# Mutating a minibinder against a DUF2845 protein

The binder covers a face of β-strands on its target, a DUF2845 domain-containing protein from Desulfovibrionales. Aromatic and aliphatic side chains mingle there with polar and acidic ones, opposite the binder's three helices.

Target sequence: MRKHFFFLALLLFFAHPAQAADMRCQGDLMTPGTIITKVRQKCGDPLWEDRIGEVKSTTRSGGERLLYITQLTYEASGGYYVLTFEGGELKQSEFFQK

Starting binder, 67 residues: MSEEEEYRAAYERFKEMLREEAVSEEALRRYERELEEMERKGASAKQLVGKIPILLVAAKEERARAA

The two are predicted to dock like this:
């Protein structure tokens, strides 16, 4: 029992500096799948915005399309969130403490 | 301390974190060139602070690929 508590506590320590965390804006949680226009509407203007690349995506019909990768930085909750979008759809949020 | 001074101080702290996270000197130079370009274009301290977490995400991804 003591060894299992020790391992759990150790894992928590290693999870601190950069963590996957959803940002909350005006009462709404910005979760994966949220479109970028809603994020801008609820969260306002970011500190910075980059379009950092494109990915190829295969449609169900076998064609190809390009999806832009966009990242936004917001200052909130005493730190900074980086929200990563593919084709305008939120895929990942990471939080960095100040 | 003014808002500008606070962002400038945060920027310097974040640059040090970026040095620690970069997988190589080559990766670090790429990140530093992006920041230098922003500075040359007149980016504010606030904008520079907003860029660095994006670069930290990139650094983490590069490190994961190298592992």
């Amino acid at each position: 029992m003591r060894k299992h508590f020790f391992f759990l506590a150790l894992l928590l320590f290693f999870a601190h500096p950069a963590q996957a965390a959803d940002m909350r804006c005006q009462g709404d949680l910005m979760t994966p799948g949220t479109i970028i226009t809603k994020v801008r509407q609820k969260c306002g203007d970011p500190l910075w915005e980059d379009r950092i690349g494109e990915v190829k995506s295969t449609t169900r019909s076998g064609g190809e399309r390009l999806l832009y990768i966009t990242q936004l930085t917001y200052e909130a909750s005493g730190g900074y969130y980086v929200l990563t979008f593919e084709g305008g759809e939120l895929k990942q949020s990471e939080f960095f403490q100040k | 301390m003014s808002e500008e001074e606070e962002y400038r101080a945060a920027y310097e702290r974040f640059k040090e974190m970026l040095r620690e996270e970069a997988v190589s000197e080559e990766a670090l130079r790429r990140y530093e060139r992006e920041l230098e370009e922003m500075e040359r274009k007149g980016a504010s301290a606030k904008q520079l602070v907003g860029k660095i977490p994006i670069l930290l995400v990139a650094a983490k991804e590069e490190r994961a690929r190298a592992a």

All structures and binding outcomes here are computational estimates, not laboratory measurements. Each mutant is made from and compared with the current lead, initially the starting binder. Mutations always refer to binder residues.

## Phe14Trp

What does a larger aromatic ring in helix 1 do?

Result: Predicted binding is essentially unchanged, and Phe14 stays. Phenylalanine rests against target Tyr80, while tryptophan also reaches target His16 and Phe96. The larger ring fits, but its extra contacts bring no evident benefit.

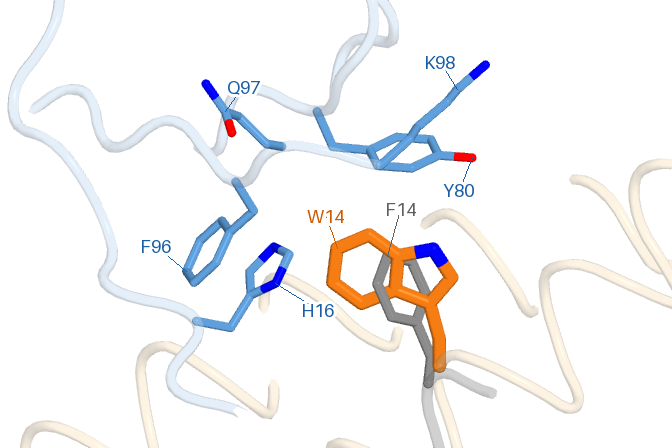
Phe14Trp near target His16, Tyr80 and Phe96, with the old side chain gray, the new one orange and target residues blue. Each close-up shows one of several predicted models, with close polar atoms joined by dashes; the discussion ignores those that don't recur across predictions.

## Gly50Tyr

How does tyrosine fare in place of this helix 3 glycine?

Result: The mutant is expected to be a far weaker binder and is dropped. The glycine backbone hydrogen-bonds to target Thr73, whereas the mutant has no reliable docked arrangement. Such a close approach probably leaves no room for a ring.

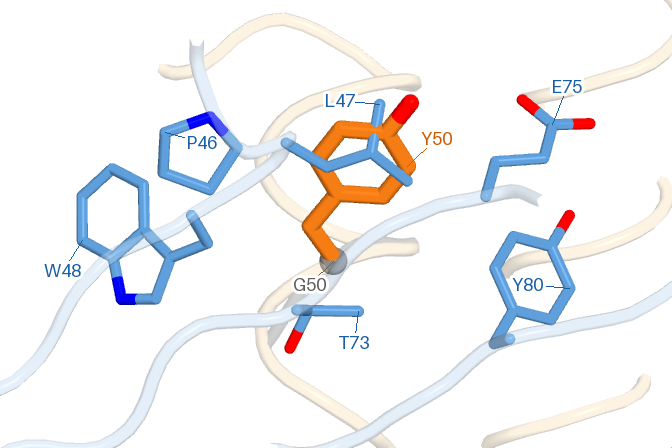
Gly50Tyr overlaid on the current lead's pose, near target Leu47, Trp48 and Thr73.

## Met38Arg

What happens when this helix 2 methionine becomes positively charged?

Result: The mutation is predicted to diminish binding sharply, so Met38 remains. Both side chains lie against target Trp48, and binder Val57 even gains contact with target Glu94. The contacts do not explain the loss, though the tryptophan may prefer an uncharged neighbour.

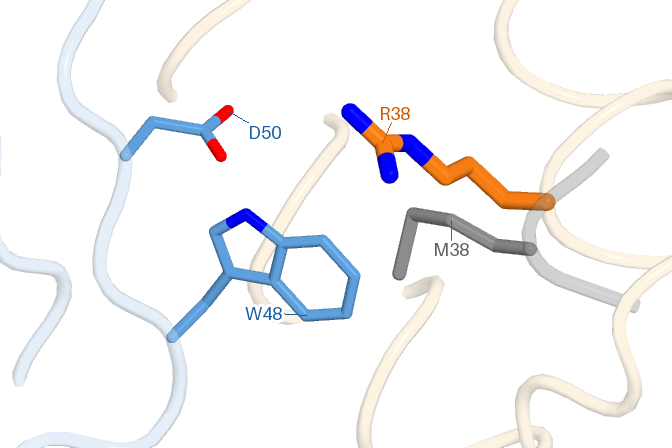
Met38Arg beside target Trp48 and Asp50.

## Val49Phe

How does an aromatic ring compare with valine here in helix 3?

Result: A much weaker binder is expected, and Val49 is retained. Valine nestles against target Tyr80, but with phenylalanine the complex cannot be modelled with confidence. Both are hydrophobic, so size or shape is the likely problem.

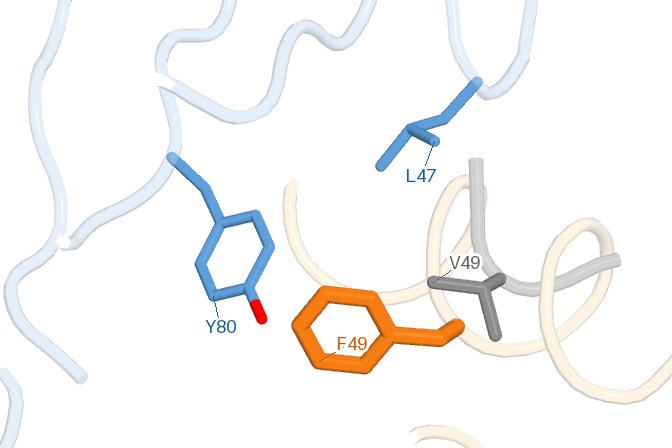
Val49Phe with target Leu47 and Tyr80.

## Tyr7Glu

What follows from putting an acid early in helix 1?

Result: This is predicted to diminish binding and is not kept. Tyrosine hydrogen-bonds to target Glu75, while glutamate makes no lasting target contact. It normally cannot donate that bond, and the two negative charges probably repel.

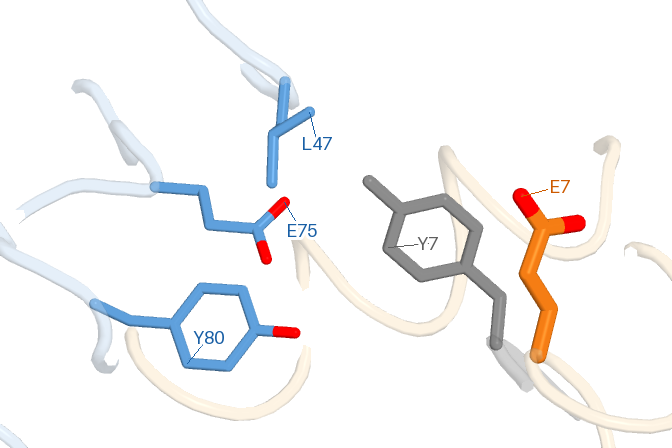
Tyr7Glu near target Leu47, Glu75 and Tyr80.

## Tyr7Asn

What about a neutral amide at the same position?

Result: The mutant is expected to be a weaker binder, so Tyr7 stays. Asparagine loses the bond to target Glu75 and only grazes target Tyr80, probably because it is too short. Contacts also shift around target Asp50: binder Ile54 meets it, Lys51 stops packing against it, and Glu34 is no longer close.

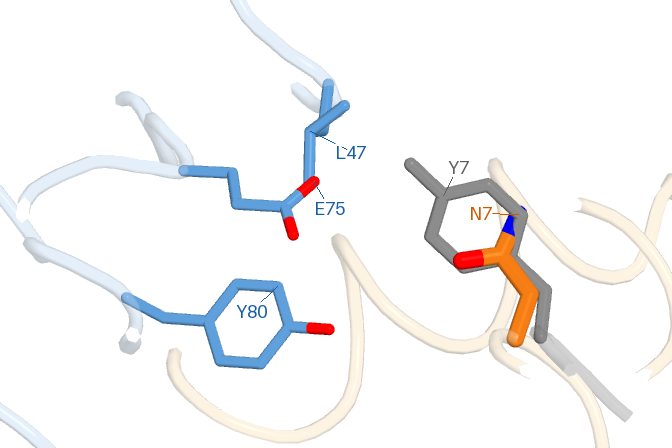
Tyr7Asn near target Leu47, Glu75 and Tyr80.

## Val57Gln

How does a polar side chain perform at this helix 3 site?

Result: Predicted binding is diminished, and the current lead stands. Valine sits against target Val82 and Phe96, whereas glutamine hydrogen-bonds to target Gln71 and Glu94. Those bonds, which compete with water, apparently do not repay the lost hydrophobic packing.

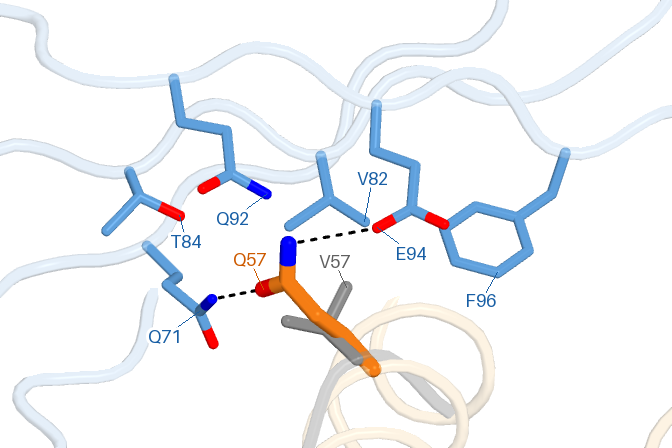
Val57Gln among target Gln71, Val82, Glu94 and Phe96.

## Gly50Val

What does valine do in place of the helix 3 glycine?

Result: It is predicted to diminish binding greatly, and Gly50 remains. As with tyrosine, no dependable pose emerges. Even a modest branched side chain seems to obstruct the backbone's approach to target Thr73.

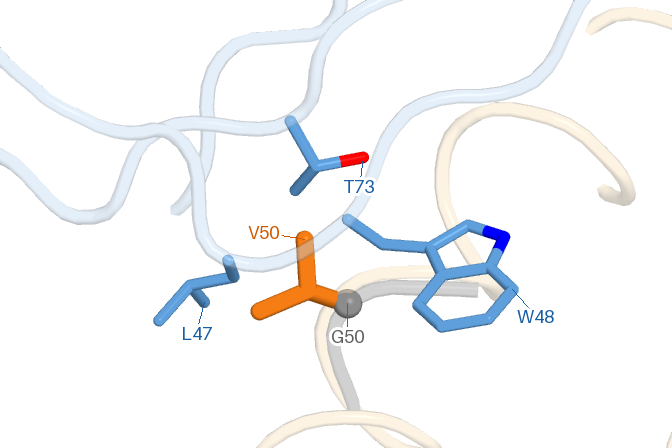
Gly50Val overlaid on the current lead's pose, with target Leu47, Trp48 and Thr73.

## Lys51Pro

What is the effect of proline at this point in helix 3?

Result: The mutant is expected to be a far weaker binder and is set aside. Lysine lies against target Trp48 and Asp50 and forms a salt bridge with the latter. With proline, the docking becomes uncertain. Proline removes the charge and may also distort the helix.

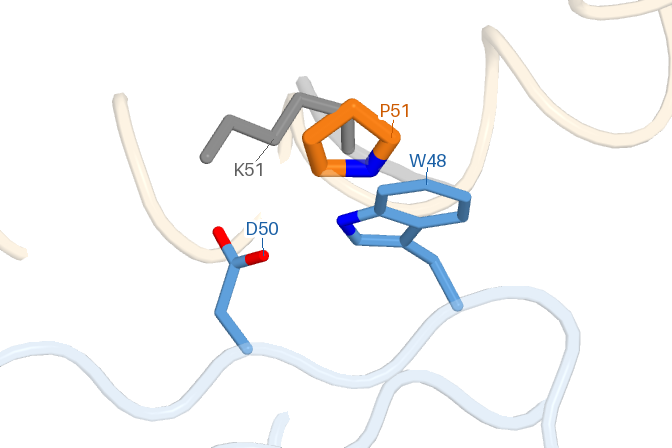
Lys51Pro overlaid on the current lead's pose, beside target Trp48 and Asp50.

## Gln47Arg

How does arginine compare with glutamine early in helix 3?

Result: A weaker binder is expected, so Gln47 is kept. Either residue contacts target Trp48, and the mutant even loses the like-charge pairing of binder Glu34 with target Asp50. These contacts leave the decline unexplained.

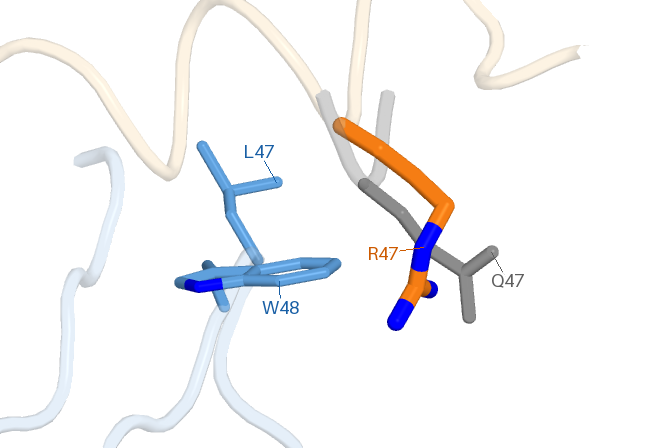
Gln47Arg next to target Leu47 and Trp48.

## Ala10Glu

What happens when this helix 1 alanine becomes a longer, acidic residue?

Result: The mutation is predicted to boost binding, and this mutant becomes the current lead. Alanine only brushes target Tyr80, while glutamate packs against it and forms a hydrogen bond. Greater reach and an acceptor for the tyrosine hydroxyl plausibly account for the gain.

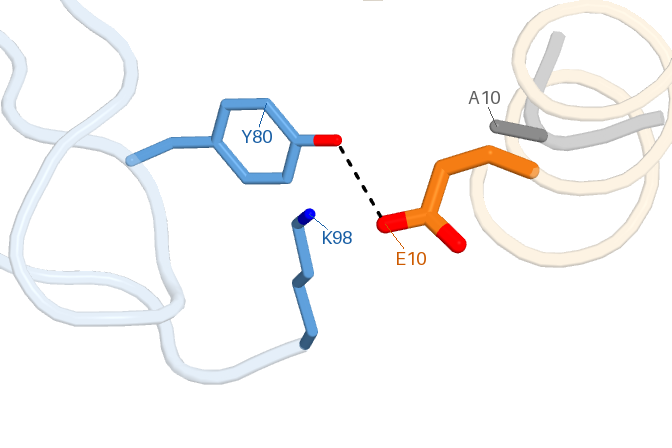
Ala10Glu with target Tyr80 and Lys98.

## Pro53Ala

What does exchanging proline for alanine in helix 3 do?

Result: The mutant is expected to be a stronger binder, making Ala10Glu + Pro53Ala the current lead. Proline presses against target Thr73, Tyr80 and Phe96, while alanine only skims Thr73, Val82 and Phe96. However, binder Phe14 now reaches target Phe96, and binder Glu34 is no longer near target Asp50. A more regular helix may let the surrounding residues settle better.

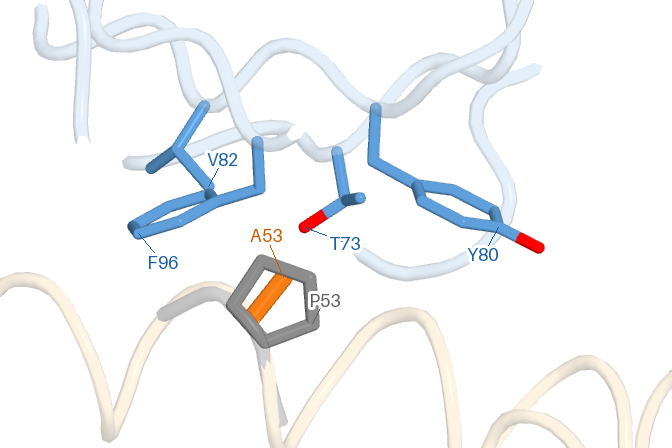
Pro53Ala among target Thr73, Tyr80, Val82 and Phe96.

## Lys51Leu

How does a hydrophobic residue fare in place of this helix 3 lysine?

Result: It is predicted to diminish binding, so Lys51 stays. Leucine keeps the contact with target Trp48 but loses the salt bridge to target Asp50, which again has binder Glu34 nearby. Since leucine suits helices, the charge itself probably matters.

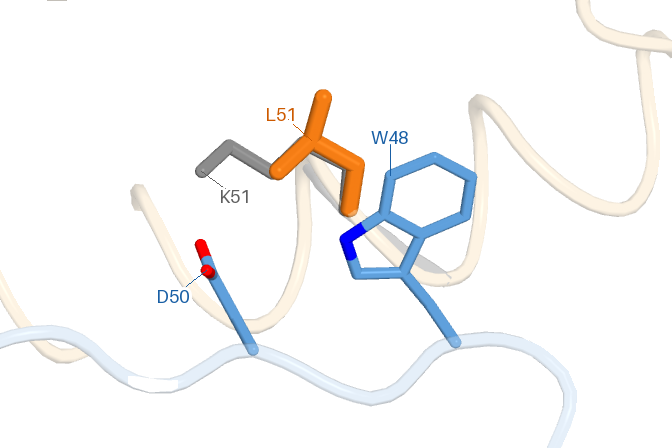
Lys51Leu beside target Trp48 and Asp50.

## Glu20Val

What does a hydrophobic residue do late in helix 1?

Result: Expected binding stays about level, and the mutation is not adopted. Glutamate has no persistent target contact, while valine touches the target's Phe14. That contact lies outside the main strand surface and seems to add little.

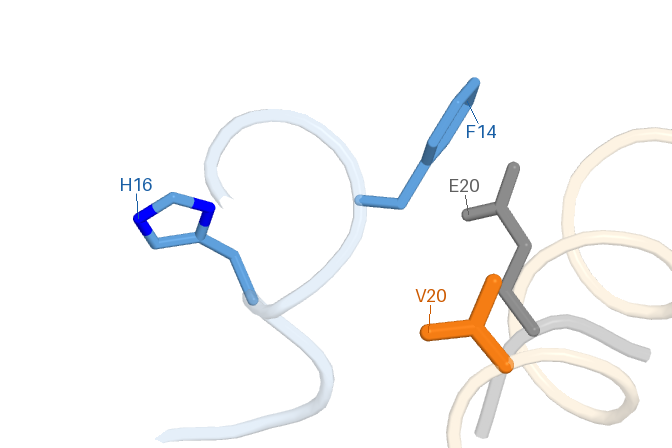
Glu20Val near target Phe14 and His16.

## Glu20Gly

What if that side chain is removed altogether?

Result: No real change in binding is predicted, and Glu20 remains. Neither glutamate nor glycine engages the target consistently, suggesting that this position is peripheral.

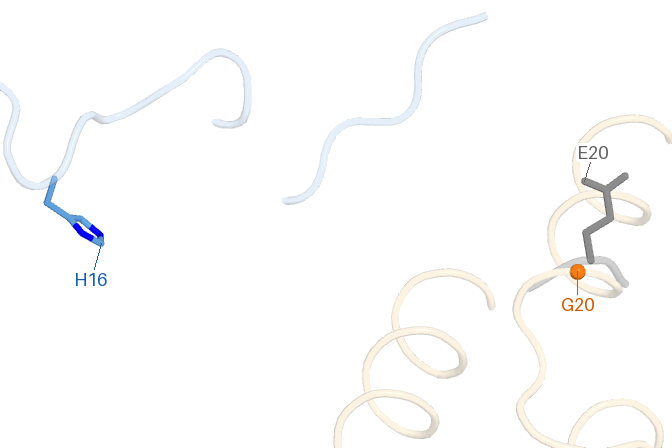
Glu20Gly with target His16.

## Tyr7Lys

How does a positive charge compare with tyrosine in helix 1?

Result: The mutant is expected to bind about as well as the current lead, which keeps Tyr7. Tyrosine packs against and hydrogen-bonds to target Glu75. Lysine instead forms a salt bridge with it, and contacts and hydrogen-bonds to target Tyr80. Binder Glu10 also meets target Lys98. These gains may be offset by like charges, with Lys7 near target Lys98 and binder Glu3 near target Glu75.

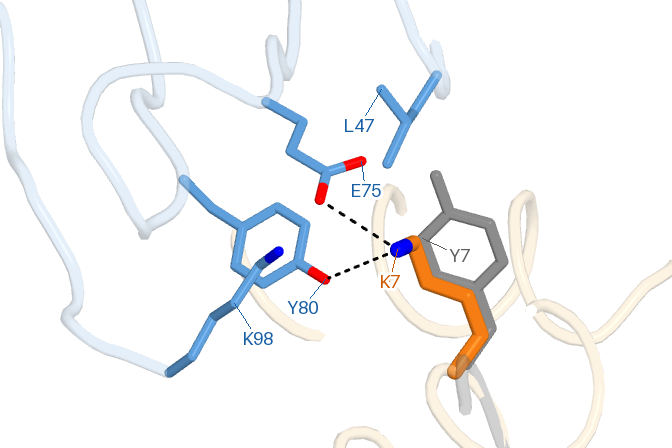
Tyr7Lys among target Glu75, Tyr80 and Lys98.

## The resulting design

The best design is Ala10Glu + Pro53Ala. It is expected to be a much stronger binder than the starting design, and its interface is modelled with confidence.

Final sequence: MSEEEEYRAEYERFKEMLREEAVSEEALRRYERELEEMERKGASAKQLVGKIAILLVAAKEERARAA

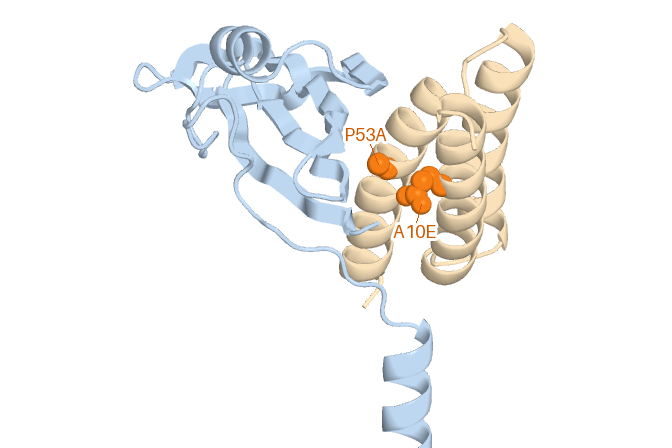
The whole final complex, with the target pale blue, the binder pale orange and the side chains that differ from the start as orange spheres.

## What this target wants

The predictions favor a closely seated helix 3. Binder Gly50 bonds through its backbone to target Thr73, Val49 fits against target Leu47 and Tyr80, and alanine is preferred to proline at 53. Binder Ile54, Leu56 and Val57 cover the hydrophobic patch of target Val82 and Phe96, while Met38 and Gln47 flank target Trp48.

Target acids are met by complementary partners: binder Lys51 for Asp50, Lys60 for Glu94, and a long hydrogen-bond donor at 7, tyrosine or lysine, for Glu75. Target Tyr80 suits an aromatic at binder position 14 and glutamate at 10, although the final model retains only that glutamate's packing, not its hydrogen bond.

The predictions argue against extra bulk at binder positions 49 and 50, arginine at 38 or 47, proline or leucine at 51, glutamine at 57, and acidic or short side chains at 7. Extra contacts alone, as at 14 and 20, need not improve predicted binding.